# Designing an antibody against a DUF1778 protein

Target, a bacterial DUF1778 domain-containing protein: MSYREQKKFLEELRKQEFRMSPKDGDVFKMFVKRDKDEEEFDTVSFAKLKELYDKYITNRPKPTAEELFRKFTGNK

Starting antibody Fv: VH: QVQLQESGPGLVKPSQTLSLTCSFSGFLSRKYSMRIGWIRQPSGKGLEWLAHISRSDDKYYNPSLKSRLTISKDTSKNQVSLKITSVTAADTAVYFCAHLRGFTQYFDYWGQGTLVTVSS VL: DIQMTQSTSSLSASVGDRVTITCRASQSIDKNLNWYQQKPGKAVKLLIYYTSYLHSGVPSRFSGSGSGTDYTLTISSLQQEDFATYFCQQGDSLPLTFGQGTKLEIK

Predicted structure:
Amino acid sequence: MSYREQKKFLEELRKQEFRMSPKDGDVFKMFVKRDKDEEEFDTVSFAKLKELYDKYITNRPKPTAEELFRKFTGNK
Amino acid sequence: QVQLQESGPGLVKPSQTLSLTCSFSGFLSRKYSMRIGWIRQPSGKGLEWLAHISRSDDKYYNPSLKSRLTISKDTSKNQVSLKITSVTAADTAVYFCAHLRGFTQYFDYWGQGTLVTVSS
Amino acid sequence: DIQMTQSTSSLSASVGDRVTITCRASQSIDKNLNWYQQKPGKAVKLLIYYTSYLHSGVPSRFSGSGSGTDYTLTISSLQQEDFATYFCQQGDSLPLTFGQGTKLEIK
């Protein structure tokens, strides 16, 4: 695991912060604080960061055709 | 090699301010970024976390002593200092500084400790 | 505040023995449990962080386990240099808190 990869994950996650649950948002803020201190994450810390990354980036649900159809027609 | 060393006054009179300094070195890798905490151990007793400070100057204090504690850093000298005001005999202890690491908050490297005695 | 309890303050053991030291938290700490070794006149040493991760340079005879509130440190074959006091510490929340210590003595 590299510091460059840590930075990449945090940059991508920041764009999704508004979608995070309150609990996940607090965890993300703690990662940002550690990174601001220029700390390279140990194995445990990086594994926890990757769990968050997978939840909001890797495994982010794509809109269904039904959701896209509702958006175009304005049907709520 | 990460190394930490405490220095302190040895003997302090009651009601005075106890000042401690932690000098550290070997933080050449980002995995040893400066987060330094102070822990004390009264004779024959357990360990008590007092405070810690981060590289970005975030400060955290034990609520039981917060009004008496001040932690600060001087990055140009690689030093972290702790002040404890209005000391009593209950503040007699060995004082350690230690490097705090990880999201899971552990002290991976400690100084040798310095004894401070509060006595008339 | 999370209280950390080490129910045994002192253990007597012989070189070669298997030794287990226990630590209990007053509430779940989600494996944020660290173990330290303290010898008189020496710096405190980290042994294990996050329940079971061995710190660099720690001999493999040391291991940790646990979850929730209950945690253990195990020394599989006690060596002469292992006679010391052992502390657990939770890293889950502030204030960071330590167990009272377990002194491991020569039988």

The site combines an acidic stretch, D37 to E40, with a helical surface bearing V27, M30, F31 and V44 alongside basic K33, R34 and K48. Target residues have no prefix, while H: and L: mark the antibody's heavy and light chains, each numbered sequentially. All structures and binding outcomes here come from a prediction model, and none from an assay. Each design modifies the current lead, initially the starting antibody.

## The heavy-chain loops and K33

What happens with S to Q at position H:56, R to N at H:101 and Q to Y at H:105?

Result: Predicted affinity decreases sharply. Beforehand, H:S56 rests against K36 and hydrogen-bonds to D37, while the other two residues only graze the target. The model cannot place the variant reliably, so contacts cannot tell us which substitution is responsible.

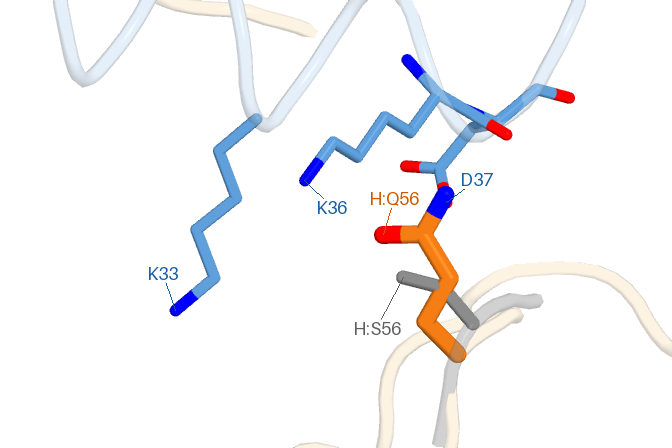
S to Q at H:56 near K33, K36 and D37, with the old side chain gray, the new one orange and target residues blue. Only one of the repeated predictions is pictured each time, with dashes for its possible hydrogen bonds; a bond that most other predictions lack is treated as absent in the text.

Does lengthening an acidic side chain, D to E at position H:58, matter?

Result: Predicted affinity is about the same, and the current lead stays. H:D58 already touches K33, and glutamate adds a salt bridge. The loss of the H:Y60 hydrogen bond to K33 and the H:S56 contact with K36 may offset it.

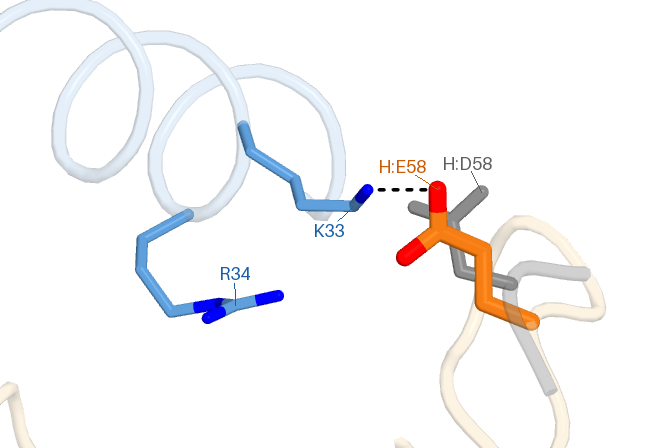
D to E at H:58, beside K33 and R34.

What about S to R at position H:33, F to Y at H:103 and D to R at L:92?

Result: This design is expected to be a stronger binder and becomes the current lead. Where serine touched E39, H:R33 also reaches E38, forming a salt bridge and a hydrogen bond to its backbone. H:Y103 keeps the ring's contacts, and L:R92 sits near the like-charged K23. Bringing positive charge to the acidic loop plausibly helps, though no substitution is isolated.

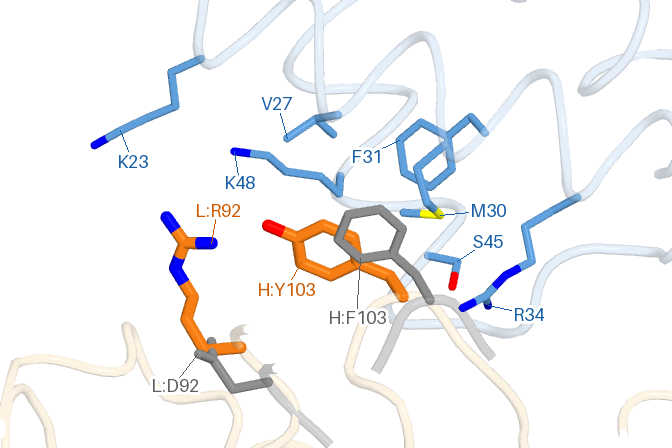
F to Y at H:103 and D to R at L:92, with K23, V27, M30, F31 and K48.

How does Y to S at position H:60 fare?

Result: Predicted affinity increases, and serine is carried forward. The tyrosine only brushed K33, and serine makes no lasting contact. However, H:D58 now forms a salt bridge with K33, and H:S54 hydrogen-bonds to D37. Removing the ring may let these neighbors settle against the target.

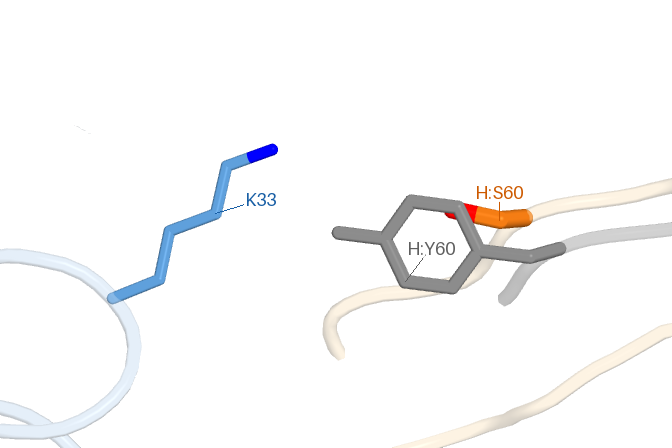
Y to S at H:60, near K33.

## The acidic stretch and the helical patch

What follows from S to K at position H:54, Y to L at H:103 and Y to D at L:53?

Result: By the model, binding is far less likely. The original residues supply a hydrogen bond to D37 and aromatic contacts with V27, F31 and V44. No dependable structure emerges, but trading two rings for a smaller side chain and a charge may leave that nonpolar patch poorly covered.

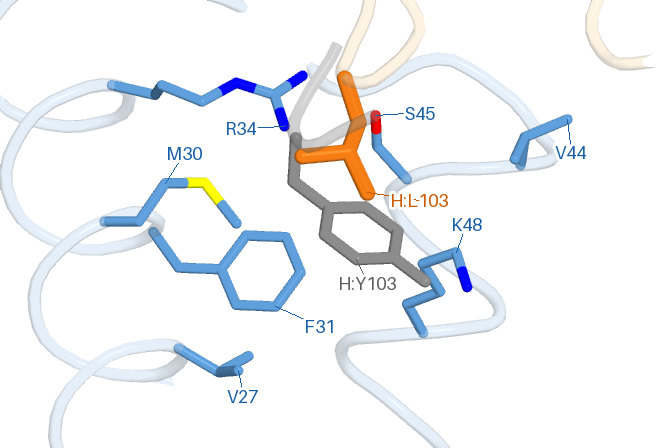
Y to L at H:103, among V27, F31, V44, S45 and K48.

And R to T at position H:30, with S to G at H:54 and R to Y at H:55?

Result: A much weaker binder is expected. H:T30 loses the contact with Y3 and the backbone hydrogen bond to E40, while H:G54 lacks the hydroxyl that bonded to D37. H:Y55 still touches D37 but cannot replace arginine's salt bridge to E38. Together, these changes probably loosen the hold on the acidic stretch.

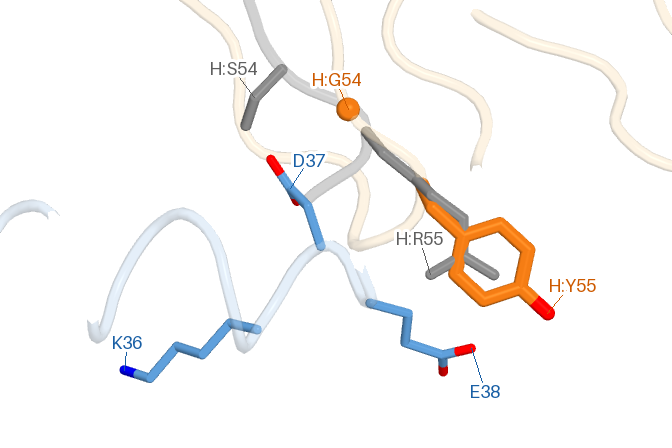
R to Y at H:55 and S to G at H:54, facing K36, D37 and E38.

Where do R to L at position H:30, R to N at H:33 and G to L at H:102 take us?

Result: Predicted affinity falls steeply. In the current lead, the two arginines cover Y3 and D37 to E40, and glycine lies lightly against R34, E39, D42 and S45. Lost charge or added bulk could be responsible, but the variant's placement is too uncertain to say.

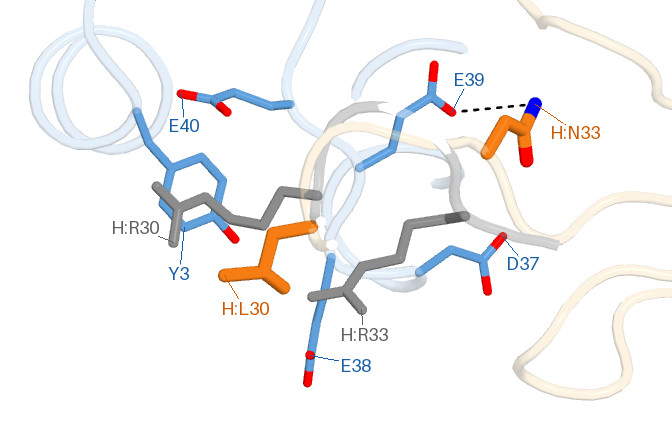
R to N at H:33 and R to L at H:30, with Y3 and D37 to E40.

What do you expect from R to G at position H:101, Y to F at H:103 and N to T at L:32?

Result: The model makes this design more likely to bind, and it becomes the current lead. H:R101 only skimmed E39 and D42, and neither H:G101 nor either residue at L:32 holds a steady contact. H:F103 stays against F31, V44, S45 and K48, giving up V27 and the hydrogen bond to S45. Elsewhere, L:R92 gains a salt bridge to D26 and L:D30 meets K23, although H:R33 loses its bridge to E38. The benefit may therefore be indirect, through closer light-chain engagement.

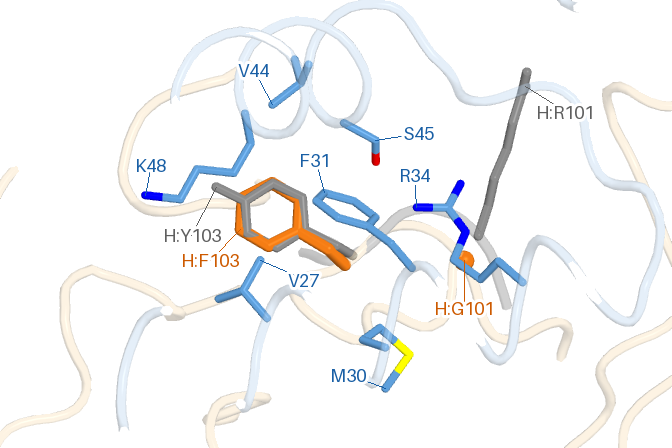
Y to F at H:103 and R to G at H:101, near F31, V44, S45 and K48.

## CDR-H3 beside R34

How does the complex respond to S to Y at position H:60, G to N at H:102 and Q to Y at H:105?

Result: This is expected to be a far weaker binder. It replaces the glycine near R34 and the glutamine against M30, and yields no trustworthy structure. It also restores the tyrosine whose removal helped earlier, which may account for part of the decline.

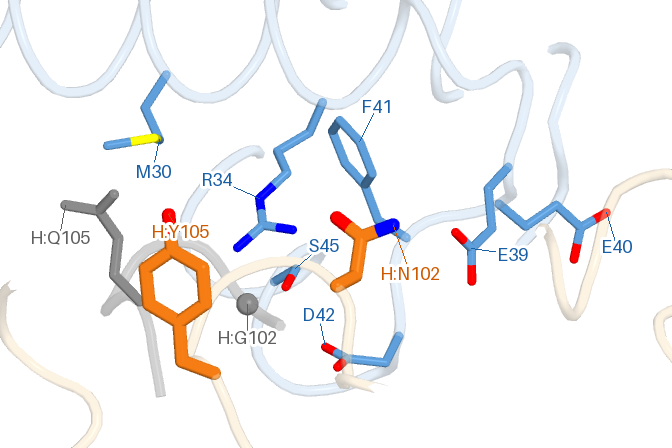
G to N at H:102 and Q to Y at H:105, with M30, R34, D42 and S45.

What if G to N at position H:102 comes instead with K to R at H:31 and R to Q at L:92?

Result: Predicted affinity holds roughly level, so the current lead is retained. H:N102 hydrogen-bonds to D42 and, through its backbone, to R34. H:R31 adds a salt bridge to E40, while L:Q92 gives up the one to D26. Gains and losses may cancel, and asparagine evidently can fit here.

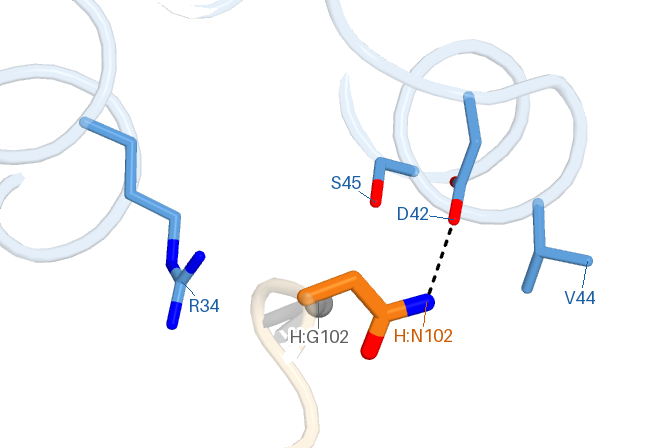
G to N at H:102, among R34, D42, V44 and S45.

What does G to T at position H:102 do alone?

Result: Predicted affinity decreases greatly. Threonine presses against R34, which glycine only grazed, and L:R92 loses D26. Since asparagine can fit, size alone is an unlikely explanation. Threonine's branching close to the backbone may reshape the loop.

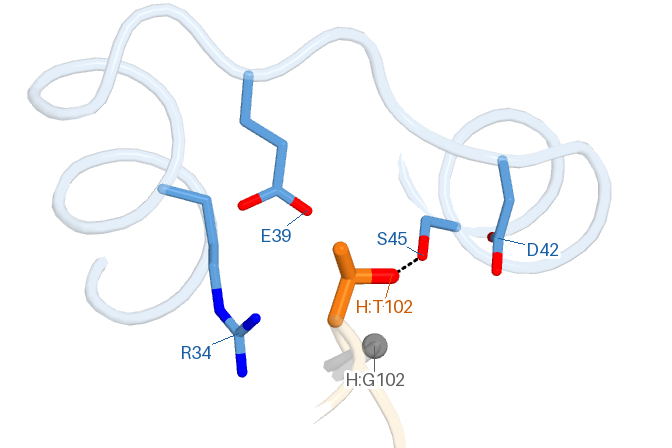
G to T at H:102, with R34, E39, D42 and S45.

## Charged contacts across both chains

What comes of R to H at position H:55, Q to D at H:105 and Y to W at L:50?

Result: Binding becomes much less likely in the model. Histidine still touches D37 but loses arginine's hydrogen bond there and its salt bridge to E38. H:D105 leaves M30, and the L:50 ring shifts from V44 to K48. A shorter, mostly neutral histidine probably suits the acids poorly, though all three substitutions could contribute.

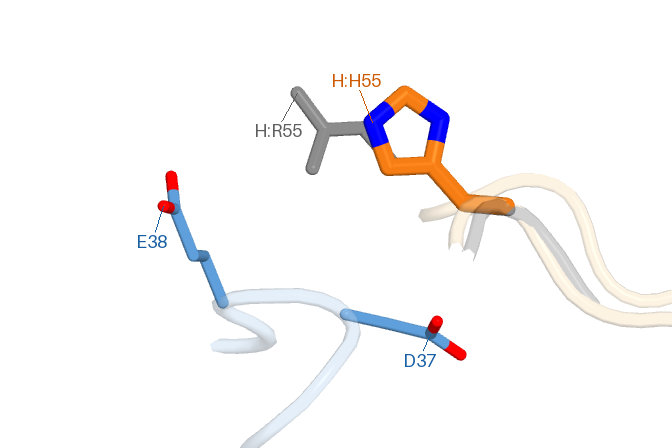
R to H at H:55, beside D37 and E38.

How about G to D at position H:102, Q to I at H:105 and D to E at L:30?

Result: A far weaker binder is predicted. The substitutions put the H:Q105 contact with M30 and the L:D30 salt bridge to K23 at stake. Aspartate at H:102 might also repel E39 and D42, but there is no reliable structure to check this against.

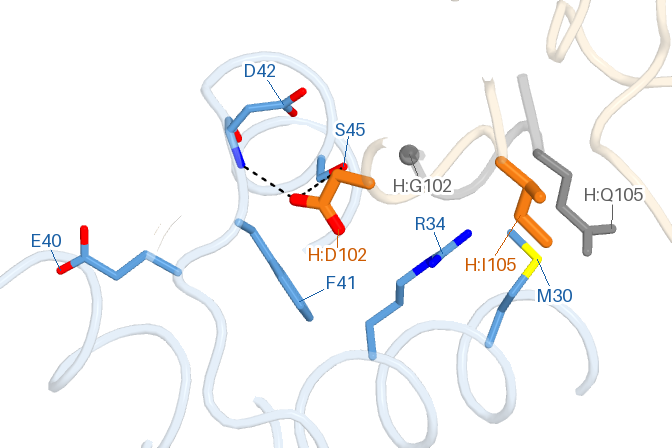
G to D at H:102 and Q to I at H:105, near M30, R34, D42 and S45.

What is the effect of K to R at position H:31, R to S at H:33 and R to D at L:92?

Result: Predicted affinity drops markedly. H:S33 hydrogen-bonds to E39 but no longer reaches the backbone of D37 and E38, and H:R31 makes less contact with E40 than lysine did. L:D92 pairs with K23 instead of D26, while L:D30 loses its packing there. The new bonds apparently fail to compensate.

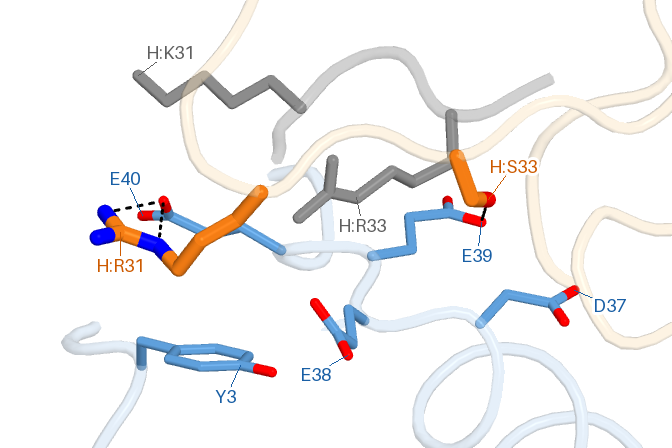
R to S at H:33 and K to R at H:31, with Y3 and D37 to E40.

And if R to S at position H:33 accompanies T to N at L:32 and R to Y at L:92?

Result: This design is expected to bind much more weakly. Serine again bonds to E39 in place of arginine's hold on the target backbone. L:Y92 loses D26, and L:32 remains out of steady contact. Both this design and the previous one remove the same two arginines, so their contributions cannot be separated.

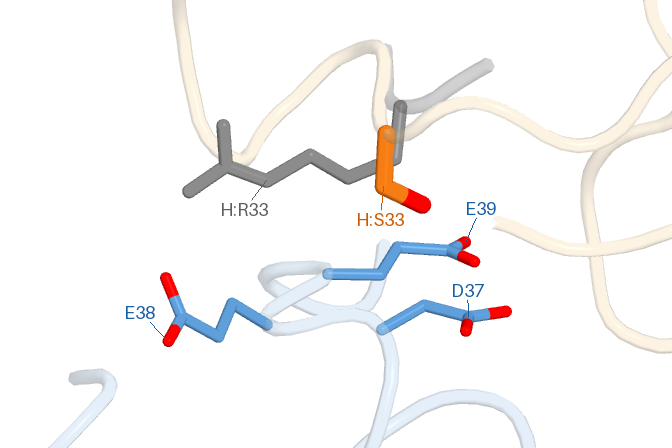
R to S at H:33, facing D37, E38 and E39.

## What this target wants

The best design carries S to R at H:33, Y to S at H:60, R to G at H:101, N to T at L:32 and D to R at L:92. Its interface is confidently modelled, and it is expected to be a far stronger binder than the starting antibody.

Its sequence: VH: QVQLQESGPGLVKPSQTLSLTCSFSGFLSRKYRMRIGWIRQPSGKGLEWLAHISRSDDKSYNPSLKSRLTISKDTSKNQVSLKITSVTAADTAVYFCAHLGGFTQYFDYWGQGTLVTVSS VL: DIQMTQSTSSLSASVGDRVTITCRASQSIDKTLNWYQQKPGKAVKLLIYYTSYLHSGVPSRFSGSGSGTDYTLTISSLQQEDFATYFCQQGRSLPLTFGQGTKLEIK

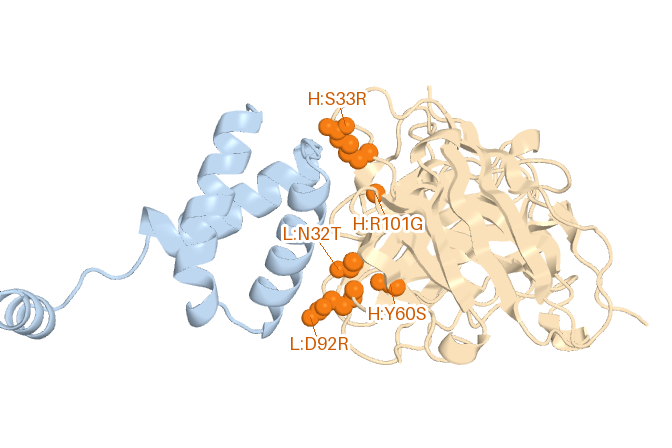
The whole final complex, with the target pale blue, the antibody pale orange and side chains that differ from the start as orange spheres.

The predictions favor long, basic side chains along D37 to E40, at H:30, H:31, H:33, H:35 and H:55, with small hydroxyls at H:54 and H:56 bonding to D37. They favor aromatic rings on the helical patch: H:103 against F31, and the tyrosines at L:49, L:50 and L:53 around V44, with H:Q105 beside M30. At the edges, opposite charges pair H:D58 with K33, L:D30 with K23 and L:R92 with D26.

Single substitutions support serine over tyrosine at H:60 and glycine over threonine at H:102. The other preferences rest on modelled contacts and combined substitutions, so they are less certain. They argue against removing the arginines that hold the target's acids, stripping rings from the nonpolar patch, or assuming that an extra salt bridge will raise predicted affinity.